Client: The target is an integron protein from Acuticoccus: MRRPVAATLAIVLTGLMAAVPPTFGATVTQDDSHDVLIEIGGDASVNACAQSGAVVDAGKDGAVVRRGPSEDYGLLDQLVDGTSVFVCATEGSWLAVVYGSGDCGVSEPWPEKKTYNGPCLSGWLPASRVKIIAG

The starting nanobody, numbered sequentially along the chain, is: QVQLQESGGGLVQAGGSLRLSCAASGSNVSRLVMGWYRQAPGKEREFVAAILRGGFTKYADSVKGRFTISRDNAKNTVYLQMNSLKPEDTAVYYCAVIGFLGNQYDYWGQGTQVTVSS

A model of the two together, with the target as the first chain:
Amino acid sequence: MRRPVAATLAIVLTGLMAAVPPTFGATVTQDDSHDVLIEIGGDASVNACAQSGAVVDAGKDGAVVRRGPSEDYGLLDQLVDGTSVFVCATEGSWLAVVYGSGDCGVSEPWPEKKTYNGPCLSGWLPASRVKIIAG
Amino acid sequence: QVQLQESGGGLVQAGGSLRLSCAASGSNVSRLVMGWYRQAPGKEREFVAAILRGGFTKYADSVKGRFTISRDNAKNTVYLQMNSLKPEDTAVYYCAVIGFLGNQYDYWGQGTQVTVSS
């Protein structure tokens, strides 16, 4: 005579999931990043951003800084003539720039290529709005 | 994840003033592009004002000279100062974070009602 083994699998519901905070009034997007992700460095023989320049021909509307290297990307900033920028990469007619006050940390070599994580701002600026000064 | 909470709406007579606040959490407002939008009953939501990361401001023509957007980084808050209010300024006002693509908005607040009586 086989005894029925009632395997009572007690599924312990972990009864305290950390409450996921409700998102009030916000639309969750596929891109939660609000920083521009630019990869710089990777050559110990040159500065992390190899060039520097100044904004030119900005006009009354300023030189537009965008989240990516085309006019389809979201507007981040508008820079006036004479604004100093570090030029860190190029994609088509757009420059990846680092700019802001203080030490941005890109005027020395970075032996490994990595995402800019310094205290300054980064973004994409039309090459036609930048005069290269050094590099 | 950014969360936005508007406050400061209410009832005000024409010619009066209000200051709206948008408190943010989850990111620093100094690194965001933030704006104010409004929606009157039966109308589409429309742009009012924006402040860029560097502090450059943009305004709809209908509010230039009357409204001022500003930012307090220490309080992580964006403000809309509304002066010389008109009945046509009556709307729900929304704070928003401008998205990765130029026609998207990543986050919106719940909205705050502004009612301007004659």
């Amino acid at each position: 005579m086989r005894r029925p083994v009632a395997a009572t699998l007690a599924i312990v519901l972990t009864g305290l999931m950390a409450a996921v905070p409700p998102t009030f009034g916000a639309t969750v997007t596929q891109d939660d990043s609000h920083d521009v992700l630019i990869e710089i460095g990777g050559d110990a023989s040159v500065n992390a951003c190899a060039q520097s320049g100044a904004v030119v021909d900005a006009g009354k509307d300023g030189a537009v800084v965008r989240r990516g290297p085309s006019e389809d990307y979201g507007l981040l900033d508008q820079l006036v003539d004479g604004t100093s920028v570090f030029v860190c990469a190029t994609e088509g007619s757009w420059l990846a720039v680092v700019y802001g006050s203080g030490d941005c940390g890109v005027s020395e070599p970075w032996p490994e290529k990595k995402t800019y994580n310094g205290p300054c701002l980064s973004g994409w600026l039309p090459a036609s709005r930048v005069k290269i000064i050094a590099g | 994840q950014v969360q936005l909470q508007e406050s400061g709406g209410g009832l005000v007579q024409a010619g009066g003033s209000l200051r709206l606040s948008c408190a943010a959490s989850g990111s620093n407002v100094s690194r965001l592009v933030m704006g104010w939008y409004r929606q009157a009953p039966g109308k589409e939501r429309e742009f009012v004002a924006a402040i860029l990361r560097g502090g450059f401001t943009k305004y709809a023509d209908s509010v230039k000279g009357r409204f001022t957007i500003s930012r307090d980084n220490a309080k992580n808050t964006v403000y809309l100062q509304m002066n010389s209010l008109k009945p046509e300024d009556t709307a729900v006002y929304y704070c928003a974070v401008i998205g990765f693509l130029g026609n998207q908005y990543d986050y919106w607040g719940q909205g705050t009602q502004v009612t301007v009586s004659s």

Consultant: Every structure and binding effect discussed here is computed rather than measured.

Client: I need a binder at least as good as the starting design. Does the Y107Q variant clear that bar?

Consultant: Yes, it is predicted to match it. In the binder's CDR3, Y107 rests against target H34, whereas glutamine only grazes target A26 and T27. The pose shifts, and binder D106 loses its salt bridge to target R67. These contacts appear dispensable, but nothing is gained, so the starting design remains the template for further variants.

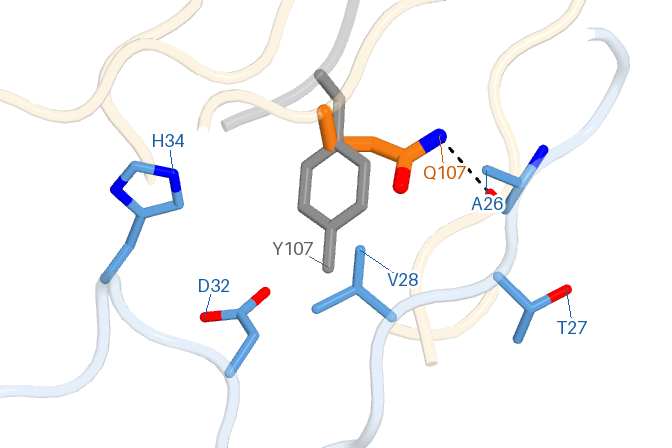
Y107Q near target A26, T27 and H34, with the old side chain gray, the new one orange and target residues blue. Only one of the repeated predictions is pictured each time, with dashes for its possible hydrogen bonds; a bond that most other predictions lack is treated as absent in the text.

Client: If G99Y is introduced, what happens to binding?

Consultant: Predicted binding increases. This CDR3 glycine hardly reaches target R67 and G74, while tyrosine packs against R67, plausibly because a flat ring suits arginine's long, flat-ended side chain. The pose adjusts: binder R31 gains contacts with target P119 and L121, while binder F100 leaves R67. This variant becomes the template.

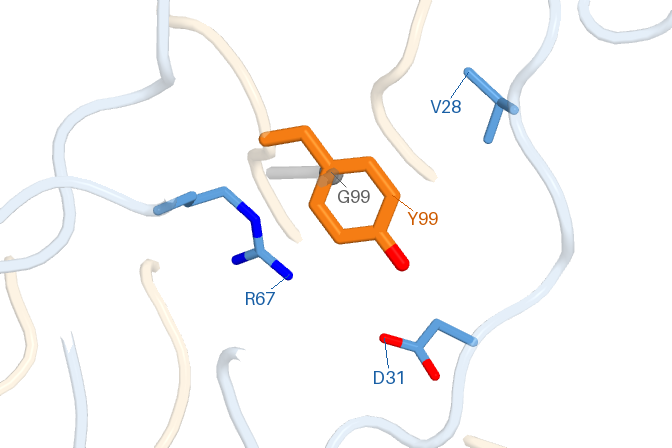
G99Y beside target R67, with the old binder overlaid on the new pose.

Client: After V33W, how well does the nanobody bind?

Consultant: Far less well, according to the prediction. V33 in CDR1 makes a hydrophobic contact with target L76, and with tryptophan no reliable binding pose emerges. The large ring system probably cannot fit where valine sits. The template keeps V33.

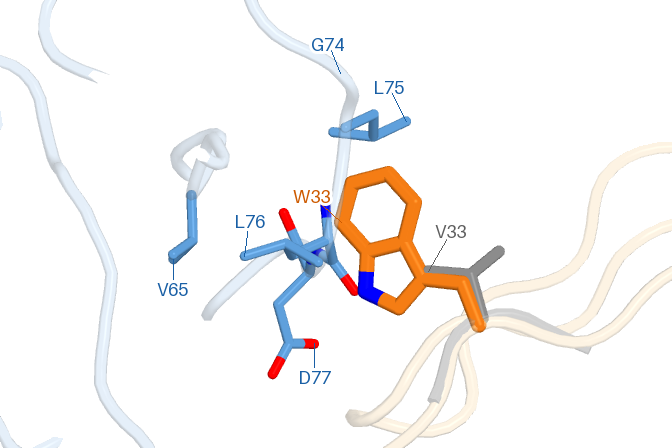
V33W overlaid on the earlier pose, near target G74, L75 and L76.

Client: For my report, what is the expected effect of L32F on binding?

Consultant: It is expected to diminish binding. In the current template, L32 of CDR1 has no lasting contact with the target. Phenylalanine reaches target H34, but the pose shifts, so accommodating the ring may cost more than the contact returns. An added contact is not automatically an improvement, and L32 stays.

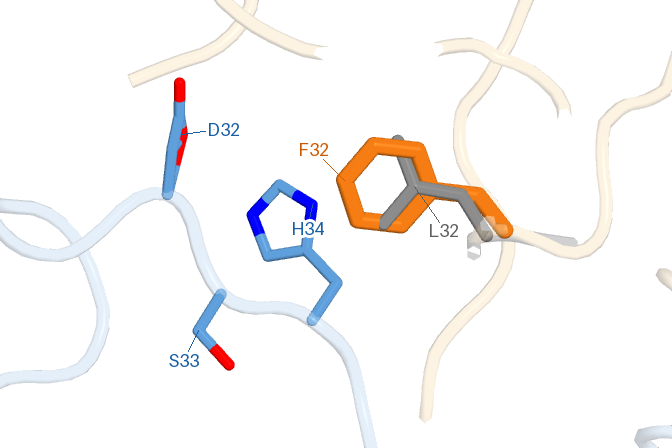
L32F near target D32, S33 and H34.

Client: How does F100Y affect the binder's recognition of the target?

Consultant: Predicted recognition looks essentially the same. Either ring at this CDR3 position lies against target Y73 and G74, although the pose moves. The added hydroxyl seems to be tolerated without contributing anything, and the template is unchanged.

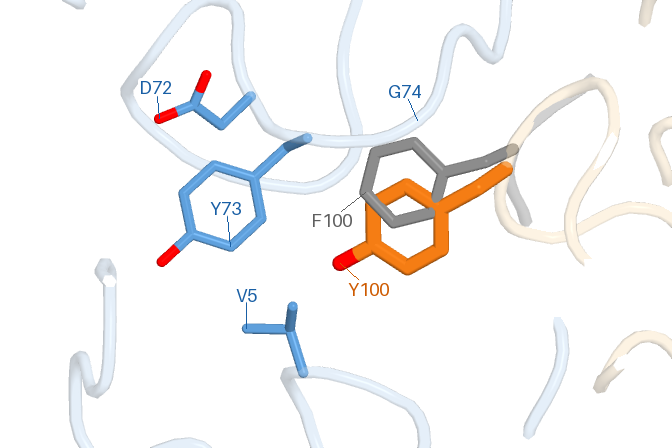
F100Y beside target D72, Y73 and G74.

Client: Is the variant with L32G and Y105K at least as good as the template?

Consultant: No, it is predicted to fall far short, with no dependable pose. Neither L32 in CDR1 nor Y105 in CDR3 steadily touches the target, so lost contacts do not explain this. Glycine could loosen its loop, or lysine could place charge unfavorably, but the two effects cannot be separated. Neither substitution is kept.

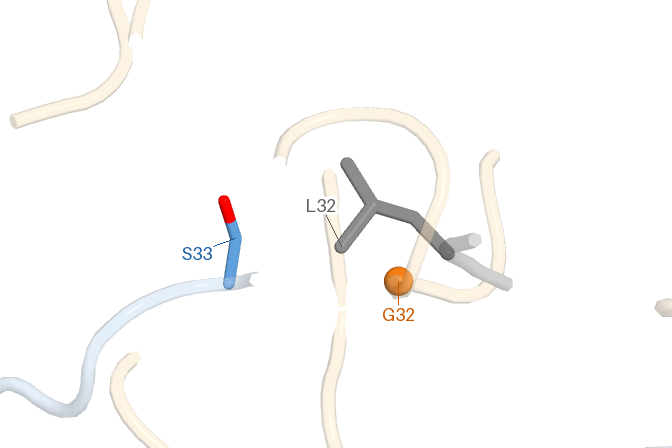
L32G overlaid on the earlier pose, near target S33.

Client: What happens to binding with R53W and Y105F together?

Consultant: Predicted binding drops sharply, and no credible pose is found. R53 in CDR2 pairs backbone to backbone with target L76, packs against target L76 and L121, and hydrogen-bonds to the backbone of target S122. Tryptophan lacks arginine's flexible reach and charged tip. That makes R53W the likelier cause, since binder Y105 has no stable contact, but neither is tested alone. The template stands.

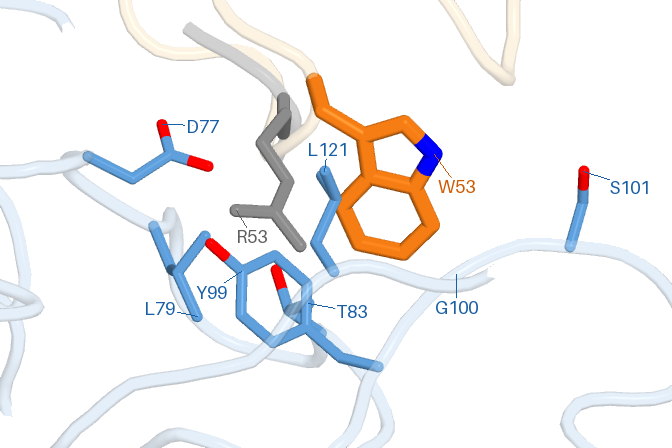
R53W among target D77, L79, Y99 and L121.

Client: After L52Y and D106G, how well does it bind?

Consultant: Probably much less well, as the prediction yields no trustworthy pose. L52 in CDR2 sits against target L75, D77 and Q78, whereas D106 in CDR3 has no persistent contact in this template. Tyrosine may crowd that stretch of the target, though glycine could also unsettle CDR3. Both are dropped.

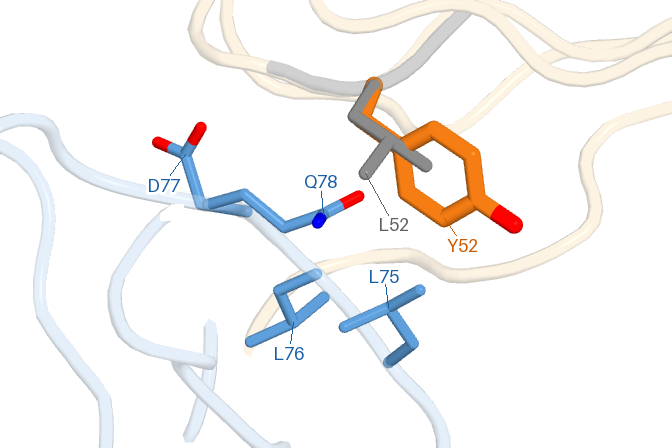
L52Y overlaid on the earlier pose, beside target L75, L76, D77 and Q78.

Client: In short, what is the expected effect of R31I?

Consultant: It is expected to diminish binding greatly, leaving no convincing pose. R31 in CDR1 hydrogen-bonds to the backbone of target P119 and C120 and leans on target L121. Isoleucine is shorter and its side chain cannot donate hydrogen bonds, which suggests that this site needs a long polar residue. R31 stays.

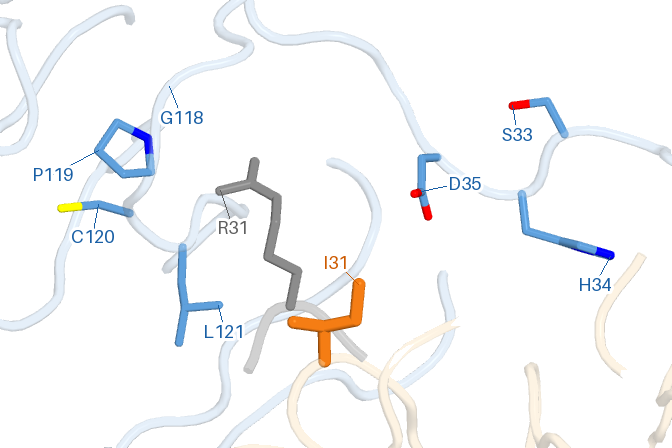
R31I near target P119, C120 and L121.

Client: Can you help me understand the effect of V33I on recognition?

Consultant: Predicted recognition suffers badly. Isoleucine adds just one carbon to the valine that touches target L76, yet no reliable pose remains. Taken with V33W, this points to a tight space with no room for a larger side chain. The template retains valine.

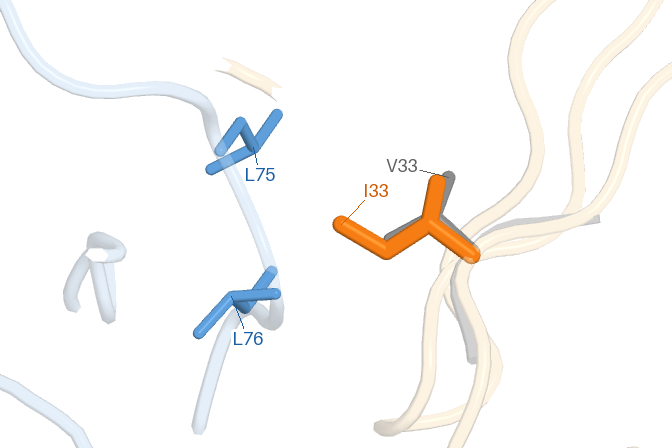
V33I overlaid on the earlier pose, next to target L75 and L76.

Client: Does the F56L variant at least equal the template?

Consultant: No, it falls short in the prediction. F56 in CDR2 packs against target Q78, and leucine does too, in a shifted pose. The partner is the same, so the difference may be one of fit: a broad ring can cover glutamine's side chain better than a branched one can. F56 is retained.

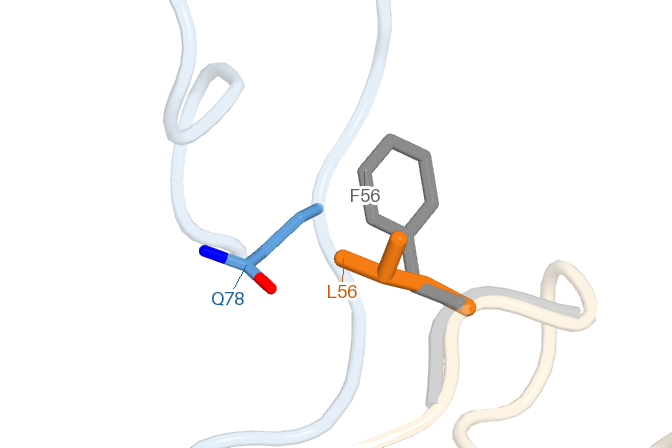
F56L beside target Q78, with the old binder overlaid on the new pose.

Client: If L52S is introduced, what happens to binding?

Consultant: Predicted binding decreases steeply, with no dependable pose. Serine is small and polar, and probably cannot fill the space leucine occupies against target L75, D77 and Q78. With the less conclusive L52Y result, this suggests a preference for a medium-sized hydrophobic residue. The template keeps L52.

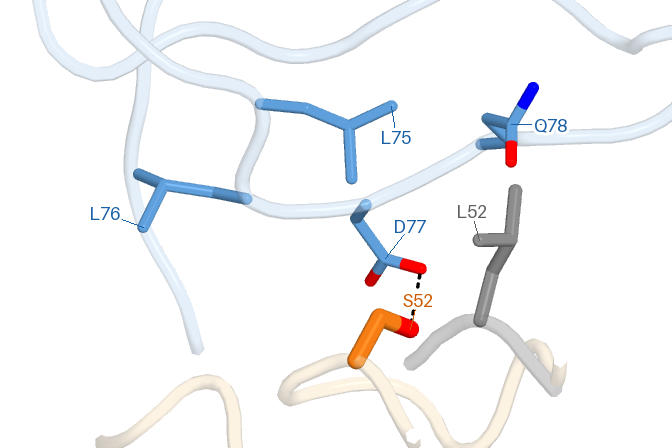
L52S facing target L75, L76, D77 and Q78.

Client: After S27E and G54L, how well does it bind?

Consultant: Better than before, the prediction indicates. Position 27 in CDR1 has no steady target contact as either residue. In CDR2, L54 keeps glycine's backbone hydrogen bond to target D77 and adds packing against D77 and target L121. As the pose shifts, binder R53 gains a salt bridge and a backbone hydrogen bond to D77, while binder R31 releases L121. The contacts point toward G54L, though the pair does not isolate it. Both enter the template.

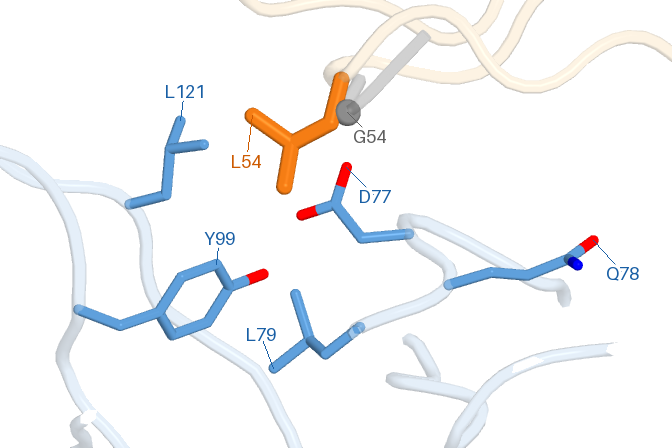
G54L near target D77, L79 and L121.

Client: What is the expected effect of the binder substitution Y99V?

Consultant: It is expected to have essentially no effect. In this template, binder Y99 packs against target H34 and R67, and its backbone hydrogen-bonds to R67. Valine keeps only the H34 contact, in a shifted pose. A compact hydrophobic side chain apparently suffices here, but it offers no advantage, so tyrosine stays.

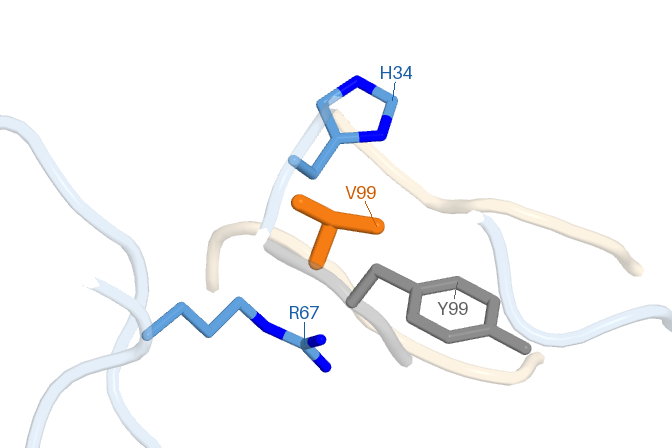
Y99V near target H34 and R67.

Client: How does Y105N affect recognition?

Consultant: Predicted recognition improves. Y105 in CDR3 now rests against target H34, while asparagine makes no lasting target contact, so the contacts do not explain the gain. A smaller polar residue may simply suit the loop better. This variant becomes the template.

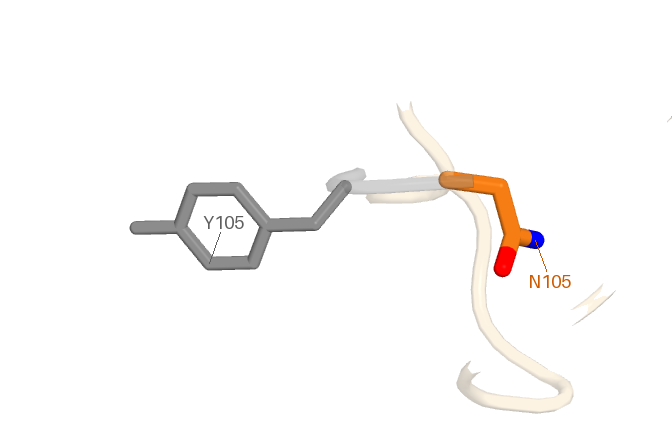
Y105N with the old binder overlaid on the new pose and no target residue close enough to draw.

Client: I need to match or beat that template. Does F56G clear the bar?

Consultant: No, it is predicted to fall far below it. Glycine gives up the ring's packing against target Q78, and as the pose shifts, binder K58 also loses its hydrogen bond to Q78. Binder L52 regains contact with target L75, apparently too little to compensate. Phenylalanine, leucine and glycine together suggest that covering Q78 well matters. F56 stays.

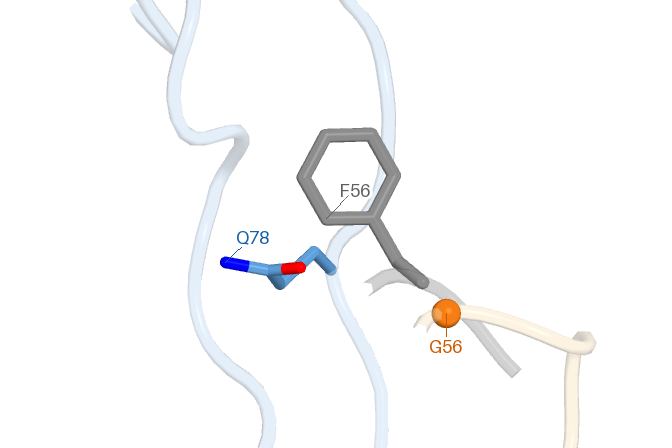
F56G beside target Q78.

Client: What happens to binding with K58D and Y99G in the binder?

Consultant: Predicted binding decreases greatly, and the nanobody adopts a different pose. K58 in CDR2 packs against target L75 and hydrogen-bonds to target Q78, whereas the shorter, oppositely charged aspartate ends up merely brushing target L13 and F24. Glycine at 99 trades packing against target H34 and R67 for faint contact with R67 and L76. Either loss could contribute, and neither substitution is kept.

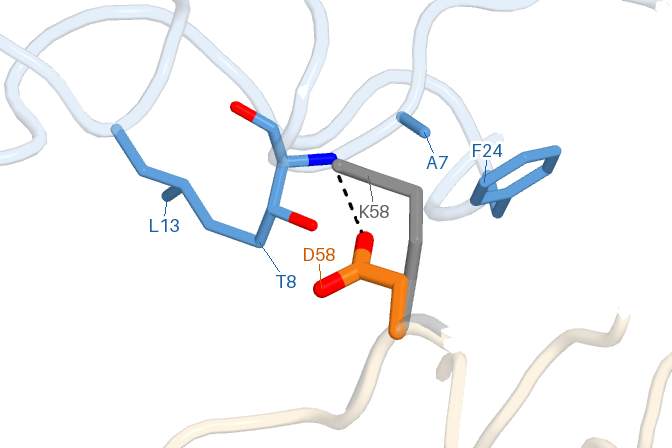
K58D near target L13 and F24, with the old binder overlaid on the new pose.

Client: After Y99T in the binder, how well does it bind?

Consultant: Probably less well than before, going by the prediction. The pose shifts, and threonine only skims target R67, losing tyrosine's packing against both H34 and R67. Threonine is shaped like the tolerated valine but has a hydroxyl in place of a methyl, so this position seems to need nonpolar surface. The template keeps tyrosine.

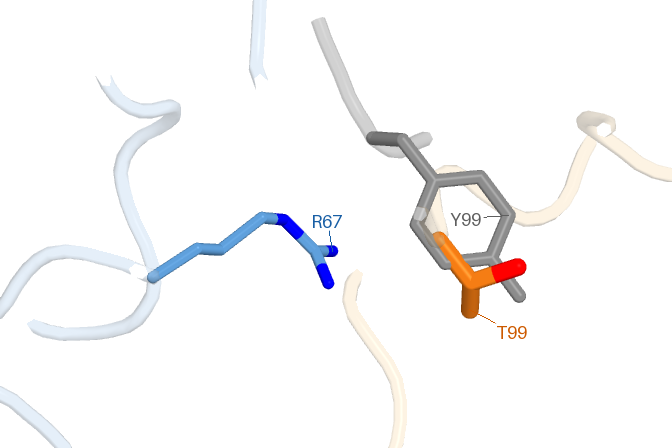
Y99T near target R67, with the old binder overlaid on the new pose.

Client: Which design comes out best overall?

Consultant: The one carrying S27E, G54L, G99Y and Y105N, which has a confidently modelled interface and is predicted to bind far better than the starting design: QVQLQESGGGLVQAGGSLRLSCAASGENVSRLVMGWYRQAPGKEREFVAAILRLGFTKYADSVKGRFTISRDNAKNTVYLQMNSLKPEDTAVYYCAVIYFLGNQNDYWGQGTQVTVSS

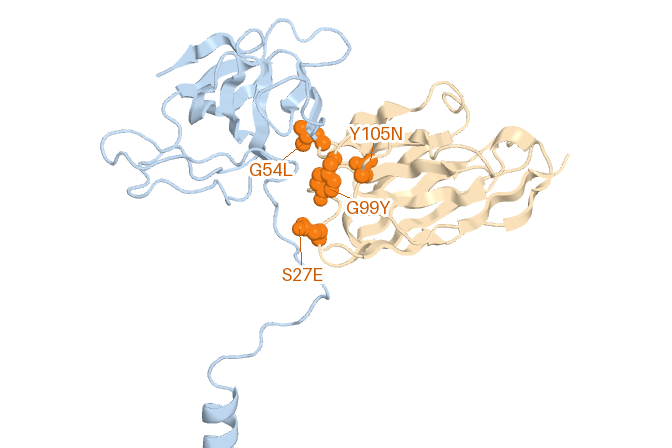
The final complex, with the target pale blue, the binder pale orange and side chains that differ from the start shown as orange spheres.

Client: What does this target want from a binder?

Consultant: The predictions favor an interface built around CDR2 meeting target L75 through Q78. That means a medium-sized hydrophobic residue at binder position 52 and an aromatic ring at 56 to cover Q78. On evidence from paired substitutions, they also favor arginine at 53 for its salt bridge to target D77 and hydrogen bonds to target Y99 and S122, leucine at 54 against target D77 and L121, and lysine at 58 reaching Q78.

On either side, they favor binder R31 bonding to the target backbone at C120, a small V33 against target L76, and tyrosine or valine at binder position 99 near target H34 and R67. Asparagine is preferred to tyrosine at binder position 105, while 100 and 107 tolerate the changes tried.

They argue against enlarging binder positions 32 or 33, shrinking 52 or 56, replacing R31 with a nonpolar residue, and putting glycine or threonine at 99.